# Shaping an antibody against an XRE-family regulator

A tryptophan sits in the middle of a mostly helical site, with a patch of alanines to one side and charged residues around the rim. The site belongs to our target, a transcriptional regulator from Amycolatopsis with an XRE-family helix-turn-helix domain, and the binder is an antibody Fv. All structures and binding outcomes here come from computer prediction, not from measurement.

Target sequence: MHEATPELGAALRAARKNAHWGVRELARRVGVHPAVISSWELGHRTPKPLDVAGILGALGVVGEQRQWILRMALTADLDRSLPGG

Starting antibody: VH: DVQLQESGPSLVKPSQTLSLTCSVTGDSFNNFLWSWIRKFPGNRLEYMGYVMIDGYTNYNPSLKSRISITRDTSKNQYYLDLNSVTTEDTATYYCANNFRSYWGQGTLVTVSA VL: DIVLTQSPATLSVTPGNSVSLSCRASQSVRLYLHWYQQKSHESPRLLIKYATERASGIPSRFRGRGRGTRFRLSINSVETEDFGMYFCQQSKTSPRTFGGGTKLEIK

Co-folded model of the target and the binder:
């Protein structure tokens, strides 16, 4: 398991709580097990940028906040994919 | 229009805790992150840390044993506590939401005996 | 910590002329470099986000460029309201850090 990005996970959890969604409802909506959502939010796993885009779309996150979270997801994906990391 | 205003004491003695409040008024977007930043004499800026609405905090490691950033969503207030201050903590303190460029006016806090 | 070094410390310019301010990072921040302006007795104001994107309401005479470790802020045809302090700030690596600033002053 690659080391996760706690800031990205925290931002996803904040977005979910701001929309007043539970972990199970979000998991059902995006088509993953609730444990996967929890793992992403706690920083135990790093979601792919497409997973993040789906989550943000489901939660209605738009504008500068969406851009910020997606850029974190892209950075985390690039860091995981680079040699040595 | 969103407005942020810092409040708290302007003078704090060494070894005491510096406590500041950031009050948010007007239309605010549902922002996930609220920051504290300080500006030292000589125009040096330091990002102190932030809190997200889920309770996640990120503190500058240089301050981590002394800093606490919290919020009260029912009051639209965000708080800074900085323990064990010294004269080197004299600065103008700002609260901010950097995503929308909302900044408070800043409050000068002097630490002196 | 990522150190951001801004140069020059002070830049004197006659209004109407153009200037370029430098920010150098001690290690790559990719595009996560932002520029702020702070005039006397005012709070900082975001000018450029993510190296090149002008913030809302910022005049087109402000242009950012760069990536990685070397960044510049250009101001074409400086206006009198542009004088003040300019800071770069990175958000790639925690803790977020600021440069030491460049003072833009009238010649």
């Amino acid at each position: 398991m690659h080391e996760a990005t706690p800031e990205l996970g925290a931002a996803l959890r904040a977005a979910r709580k701001n929309a007043h969604w539970g972990v199970r409802e979000l998991a059902r909506r995006v088509g993953v097990h609730p444990a996967v959502i929890s793992s992403w939010e706690l920083g135990h796993r790093t979601p792919k940028p497409l997973d993040v885009a789906g989550i943000l779309g489901a939660l209605g996150v738009v504008g500068e906040q969406r851009q910020w979270i997606l850029r974190m997801a892209l950075t985390a994906d690039l860091d995981r994919s680079l040699p040595g990391g | 229009d969103v407005q942020l205003q810092e409040s708290g004491p302007s003078l704090v003695k060494p070894s005491q805790t510096l406590s500041l409040t950031c009050s948010v008024t007007g239309d605010s977007f549902n922002n996930f992150l609220w920051s504290w930043i300080r500006k030292f004499p000589g125009n040096r800026l330091e990002y102190m840390g932030y809190v997200m609405i889920d309770g996640y905090t990120n503190y500058n490691p240089s301050l981590k044993s002394r800093i606490s950033i919290t919020r009260d969503t029912s009051k639209n207030q965000y708080y800074l506590d900085l323990n064990s201050v010294t004269t080197e903590d004299t600065a103008t303190y700002y609260c901010a939401n950097n995503f929308r460029s909302y900044w408070g006016q800043g409050t000068l806090v002097t630490v002196s005996a | 910590d990522i150190v951001l070094t801004q140069s020059p410390a002070t830049l004197s310019v006659t209004p109407g002329n153009s200037v370029s301010l430098s920010c150098r990072a001690s290690q790559s921040v990719r595009l996560y470099l932002h520029w702020y302006q702070q005039k006397s007795h005012e709070s900082p104001r975001l000018l450029i986000k993510y190296a090149t994107e002008r913030a809302s309401g910022i005049p087109s005479r402000f242009r950012g460029r760069g990536r990685g470790t070397r960044f510049r802020l250009s101001i074409n045809s400086v206006e009198t309201e542009d004088f003040g302090m300019y800071f770069c700030q990175q958000s790639k690596t925690s803790p977020r850090t600021f440069g030491g600033g460049t003072k833009l002053e009238i010649k």

Each chain is numbered sequentially, without an antibody numbering scheme. Antibody residues are marked heavy or light; unmarked ones, such as that tryptophan, Trp68, are the target's. Each round is compared with the parent sequence, the best design up to that point.

## Round 1

Heavy Phe32 to Leu comes with heavy Ile53 to Thr. The CDR-H1 phenylalanine lies against Ala15, Asn18, Val61, Gln65 and Ile69, and the CDR-H2 isoleucine against Ala14 and Asn18.

Predicted affinity is higher, and both mutations enter the parent sequence. The leucine contacts Ala14, Ala15, Asn18 and Gln65, adding a backbone hydrogen bond to Gln65, while the threonine hydrogen-bonds to Asn18. Giving that amide a polar partner plausibly helps, though either mutation could be responsible.

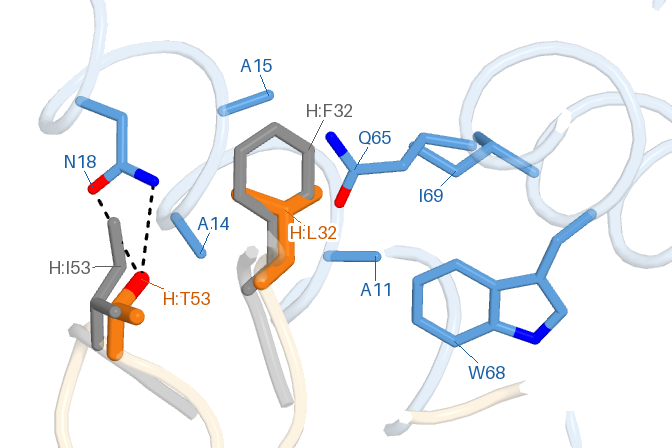
Heavy Phe32 to Leu and Ile53 to Thr near Ala14, Asn18 and Gln65, with old side chains gray, new ones orange and target residues blue. Dashes in these pictures mark polar contacts in a single prediction; only those that persist from model to model count as bonds in the text.

## Round 2

Heavy Leu32 to Thr alters the residue just placed between the alanines and Gln65.

Predicted affinity is much lower, and leucine stays. No reliable binding arrangement emerges. Threonine is probably too short and polar for a spot that accommodates leucine or phenylalanine.

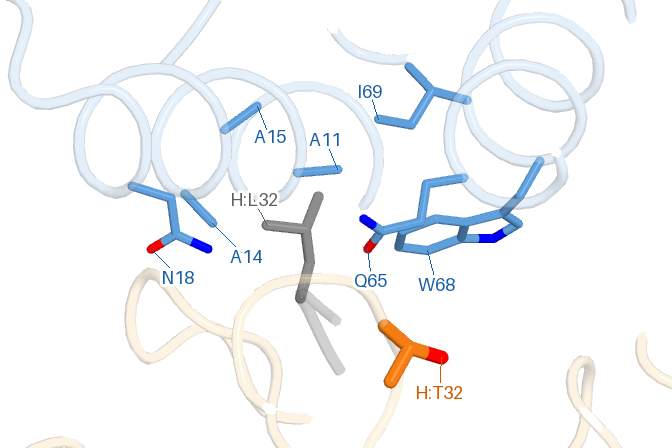
Heavy Leu32 to Thr near Ala14, Ala15 and Gln65, with the variant overlaid on the earlier pose.

## Round 3

Heavy Tyr56 to His changes a contact with Glu7 and Ala10, while heavy Asn98 to Ile changes a CDR-H3 contact with Trp68.

The pair gives much lower predicted affinity and is dropped. Histidine only grazes Ala10 and Arg13, isoleucine finds no lasting partner, and heavy Thr53 loses its hydrogen bond. Being more hydrophobic apparently does not ensure that a side chain reaches Trp68.

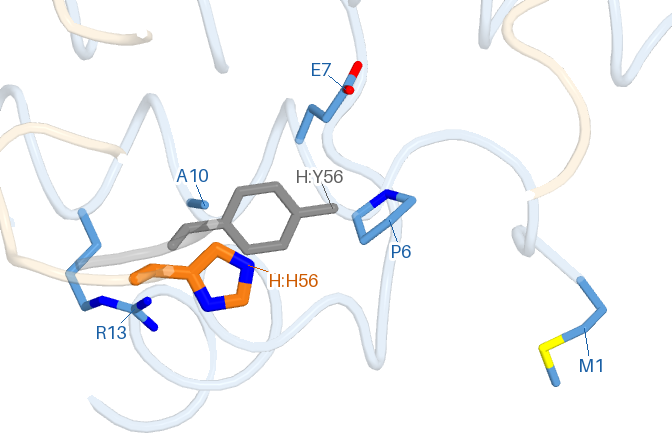
Heavy Tyr56 to His near Glu7, Ala10 and Arg13.

## Round 4

Heavy Asp54 to Leu replaces a CDR-H2 residue that forms a salt bridge with Arg13 and touches Ala14.

Predicted affinity is lower, so the parent sequence stands. The antibody takes a different pose, with leucine against Ala14 and Ala15. A bulky hydrophobic group may fit poorly beside Arg13.

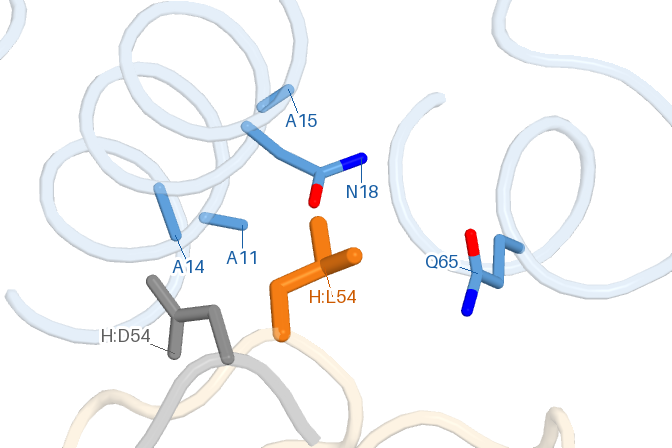
Heavy Asp54 to Leu near Ala14 and Ala15, with the old binder overlaid on the new pose.

## Round 5

Heavy Thr53 to Asn joins light Lys49 to Thr. The threonine hydrogen-bonds to Asn18; the framework lysine pairs with Glu64 and hydrogen-bonds to Gln67.

With predicted affinity lower, neither is kept. The pose shifts, and the new residues merely brush Asn18 and Arg71, respectively. Losing the polar links at both sites is the likely cost.

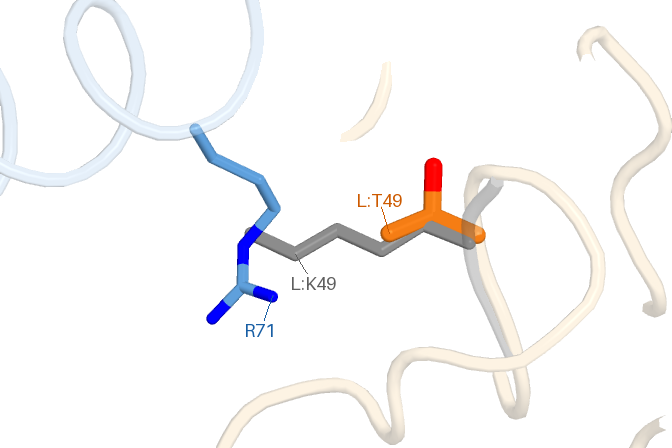
Light Lys49 to Thr near Arg71, with the old binder overlaid on the new pose.

## Round 6

Heavy Asn58 to Ser changes a residue with no consistent target contact. Light Tyr50 to Phe removes the hydroxyl from a CDR-L2 ring touching Gln67 and Arg71.

This variant has lower predicted affinity and is set aside. Serine is also out of contact, and phenylalanine keeps Arg71 but loses Gln67. The hydroxyl may matter, although an indirect effect of the serine remains possible.

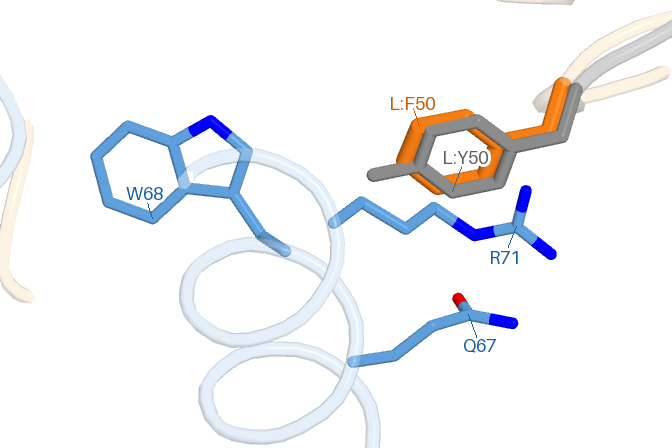
Light Tyr50 to Phe beside Gln67, Trp68 and Arg71.

## Round 7

Heavy Met52 to Leu accompanies heavy Asp54 to Leu. Methionine spans Ala10, Ala11 and Trp68, and aspartate meets Arg13 and Ala14.

Predicted affinity is far lower, and both are discarded. The model settles on no dependable pose. Since heavy Leu54 alone cost less, a branched replacement for the flexible methionine probably adds to the damage.

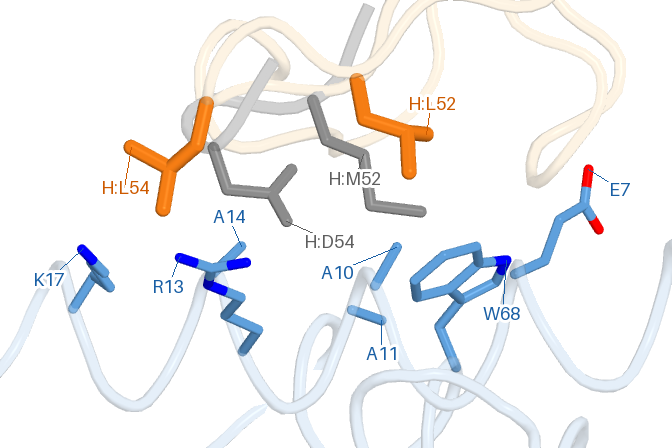
Heavy Met52 to Leu and Asp54 to Leu near Ala10, Arg13 and Trp68.

## Round 8

Heavy Met52 to Tyr and heavy Tyr56 to Lys alter two residues that share Ala10. The first also touches Ala11 and Trp68, the second Glu7.

The parent sequence remains, as predicted affinity is lower. In a shifted pose, the new tyrosine touches only Ala10, and hydrogen bonds to Glu7 and Asn18 disappear. Lysine makes no stable contact, suggesting that a nearby opposite charge is not enough.

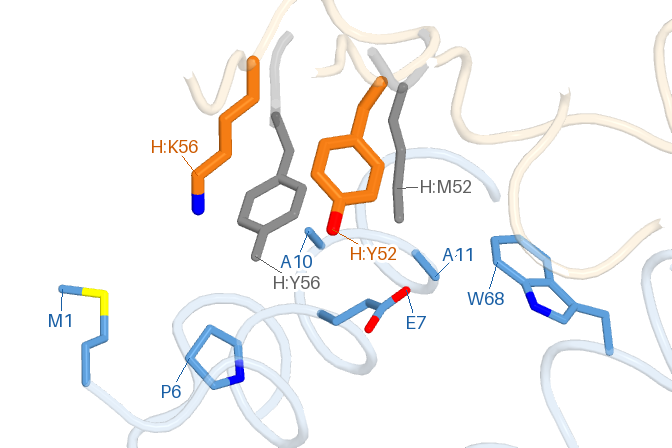
Heavy Met52 to Tyr and Tyr56 to Lys near Glu7, Ala10 and Ala11.

## Round 9

Heavy Asp54 to Thr changes the neighbor of Arg13 and Ala14. Light Leu31 to Gly removes a CDR-L1 side chain that has no regular target contact.

Predicted affinity is higher, and both are carried forward. Threonine rests against Ala14 and Lys17, glycine stays out of contact, and heavy Ser101 gains a hydrogen bond to Glu64, while a few packing contacts fade. The Arg13 salt bridge is dispensable here, so leucine's trouble in round 4 may have been bulk. Glycine could also contribute by relaxing its loop.

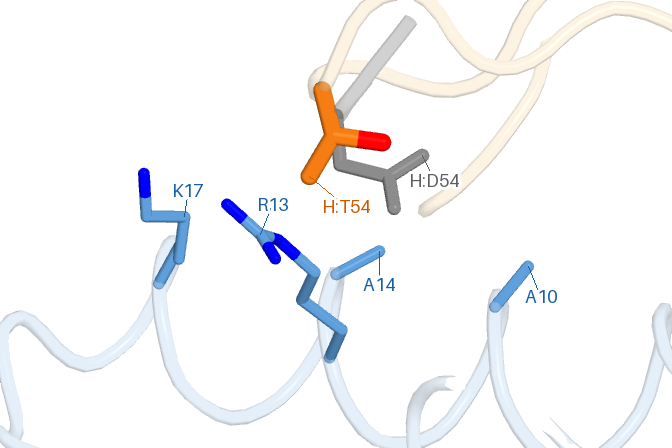
Heavy Asp54 to Thr near Arg13, Ala14 and Lys17.

## Round 10

Heavy Asn31 to Asp changes a residue skimming Asn18 and Gln65. Heavy Thr53 to Val replaces the hydrogen-bond partner of Asn18.

The result is lower predicted affinity, and neither is retained. Aspartate only skims Gln65, valine contacts Ala14, and the bond from heavy Ser101 to Glu64 goes too. Valine has threonine's shape without its hydroxyl, which points to the Asn18 bond, though the added charge may share the blame.

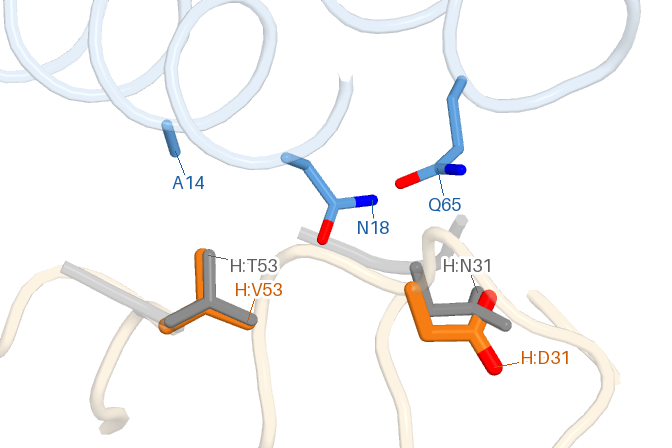
Heavy Thr53 to Val and Asn31 to Asp near Ala14, Asn18 and Gln65.

## Round 11

Light Lys49 to Tyr and light Tyr50 to Asn alter adjacent residues. Lysine bonds to Glu64 and Gln67, and tyrosine lies against Gln67 and Arg71.

Predicted affinity is much lower, leaving the parent sequence unchanged. No trustworthy complex is modelled. Losing both the charge and its neighboring ring probably unseats this side of the interface.

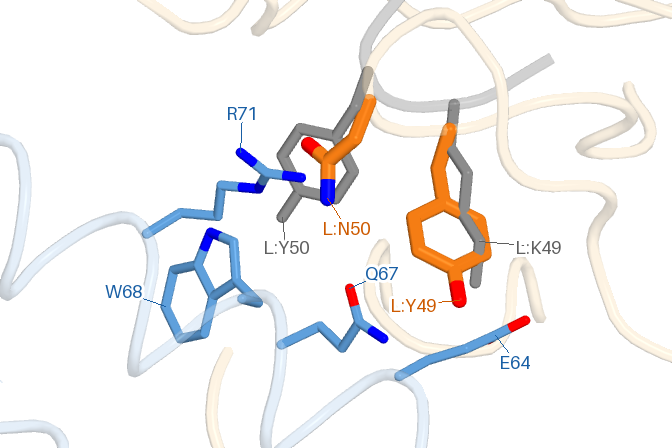
Light Lys49 to Tyr and Tyr50 to Asn near Glu64, Gln67 and Arg71.

## Round 12

Light Tyr50 to Thr is paired with light Glu53 to Thr. Both original CDR-L2 residues meet Gln67 and Arg71, the glutamate through a hydrogen bond and a salt bridge, respectively.

Far lower predicted affinity rules the pair out. Light Thr50 scarcely reaches Arg71, light Thr53 holds no contact, and light Lys49 loses Gln67. Short side chains seem unable to sustain this network.

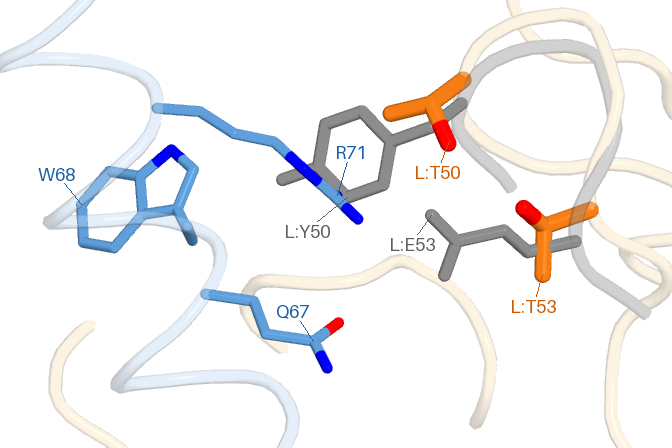
Light Tyr50 to Thr and Glu53 to Thr near Gln67 and Arg71.

## Round 13

Light Tyr32 to Phe removes a hydroxyl in CDR-L1. The tyrosine lies against Arg71 and hydrogen-bonds to its backbone and to Thr75.

Predicted affinity is higher, and phenylalanine joins the parent sequence. Its ring contacts Arg71, Met72 and Thr75. Elsewhere, heavy Tyr56 gains a hydrogen bond to the Thr5 backbone, and light Lys92 a salt bridge with Asp79. Closer nonpolar packing and these new links likely outweigh the lost bonds.

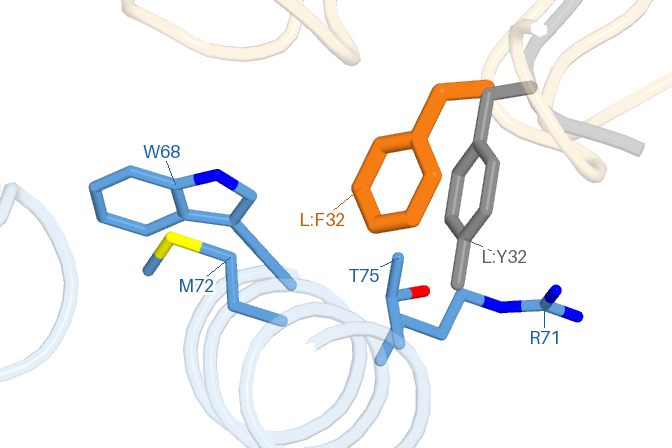
Light Tyr32 to Phe beside Arg71, Met72 and Thr75.

## Round 14

Light Lys92 to Arg changes a CDR-L3 residue that touches Thr75 and pairs with Asp79.

Predicted affinity is essentially unchanged, so lysine stays. Arginine keeps both contacts and adds a salt bridge with Glu3, but heavy Tyr56 loses Thr5 and heavy Phe99 loses Glu64. The gains and losses may cancel.

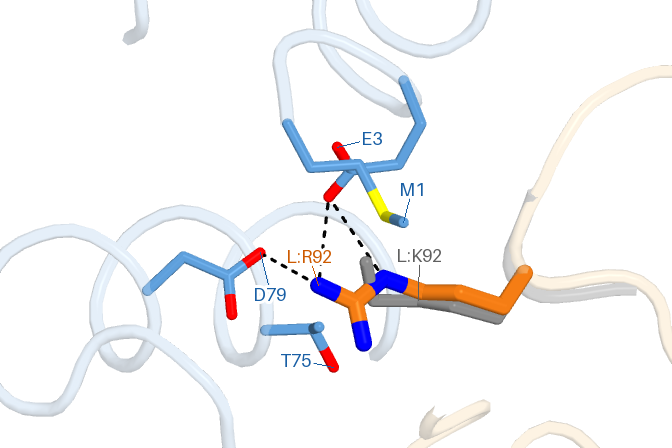
Light Lys92 to Arg near Glu3, Thr75 and Asp79.

## Round 15

Heavy Asn31 to Ser comes with heavy Met52 to Tyr. Asparagine grazes Asn18 and Gln65, while methionine now covers Ala10 and Ala11.

Predicted affinity is much lower, and both are rejected. Serine only brushes Gln65. Tyrosine adds Ala14 and Trp68 to its contacts, yet heavy Tyr56 loses Thr5 and light Phe32 loses Met72. The larger ring may disturb the fit elsewhere, though serine's part is unknown.

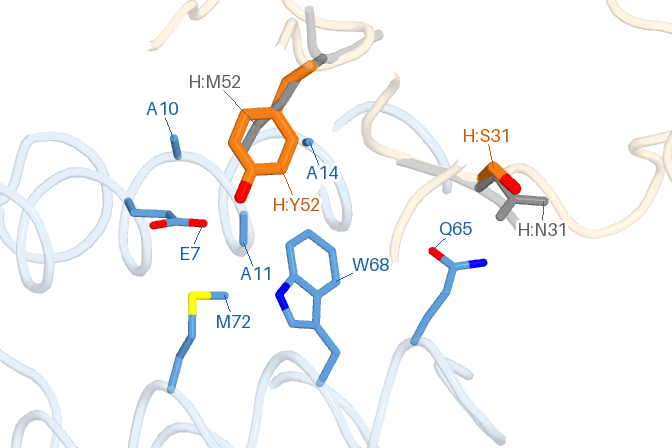
Heavy Met52 to Tyr and Asn31 to Ser near Ala11, Gln65 and Trp68.

## Round 16

Light Lys92 to Arg returns, now with light Arg96 to Trp. In CDR-L3, the lysine meets Thr75 and Asp79, and the arginine pairs with Glu7.

Predicted affinity is lower, and the pair is not adopted. Light Arg92 keeps the lysine's contacts, tryptophan hardly reaches Glu7, and heavy Tyr56 again loses Thr5. Because light Arg92 alone was neutral, losing the Glu7 salt bridge is the probable cause.

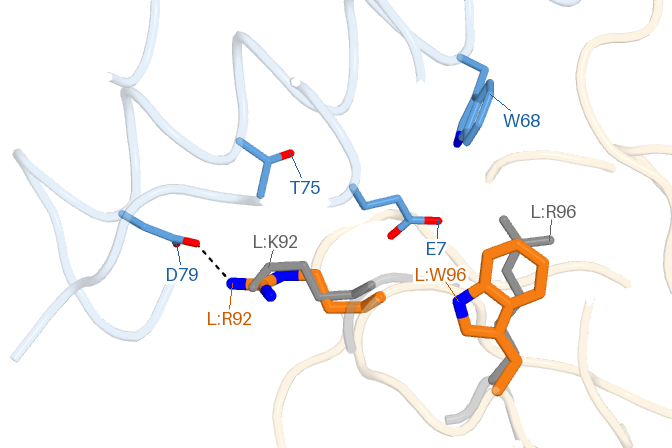
Light Lys92 to Arg and Arg96 to Trp near Glu7, Thr75 and Asp79.

## The resulting design

The best design is the one from round 13, with heavy Leu32, Thr53 and Thr54 and light Gly31 and Phe32. Its interface is confidently modelled, and its predicted affinity is much higher than at the start.

Final antibody: VH: DVQLQESGPSLVKPSQTLSLTCSVTGDSFNNLLWSWIRKFPGNRLEYMGYVMTTGYTNYNPSLKSRISITRDTSKNQYYLDLNSVTTEDTATYYCANNFRSYWGQGTLVTVSA VL: DIVLTQSPATLSVTPGNSVSLSCRASQSVRGFLHWYQQKSHESPRLLIKYATERASGIPSRFRGRGRGTRFRLSINSVETEDFGMYFCQQSKTSPRTFGGGTKLEIK

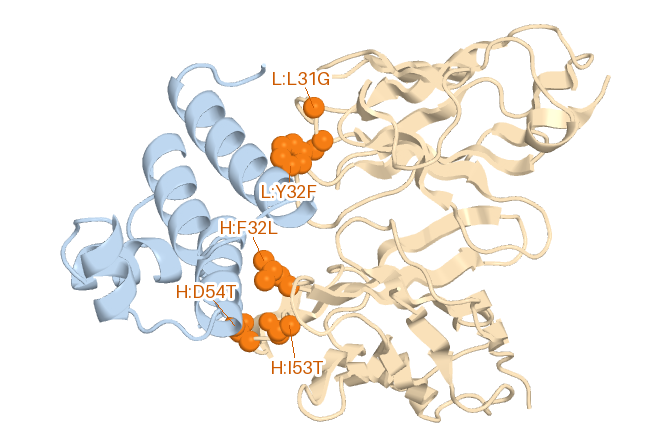
The whole final complex, target pale blue and antibody pale orange, with side chains that differ from the start as orange spheres.

## What this target wants

The predictions favor well-fitted nonpolar side chains: heavy Leu32 by Ala14 and Ala15, flexible heavy Met52 over Ala10 and Ala11, and light Phe32 against Met72. Heavy Leu33, Asn98 and Phe99 cover Trp68. Small hydroxyl-bearing residues suit heavy positions 53 and 54, by Asn18 and Lys17, and tyrosines suit heavy 56 and light 50, by Thr5 and Arg71.

Around the rim, they favor complementary charges: light Arg96 for Glu7, light Lys49 for Glu64 and light Glu53 for Arg71. Light Arg30 and a lysine or arginine at light 92 meet Asp79.

They disfavor a short polar residue at heavy 32, leucine at heavy 54 and stripping the light chain's network around Gln67 and Arg71. Replacing heavy Met52 also fares poorly, though it is only ever tested alongside another mutation.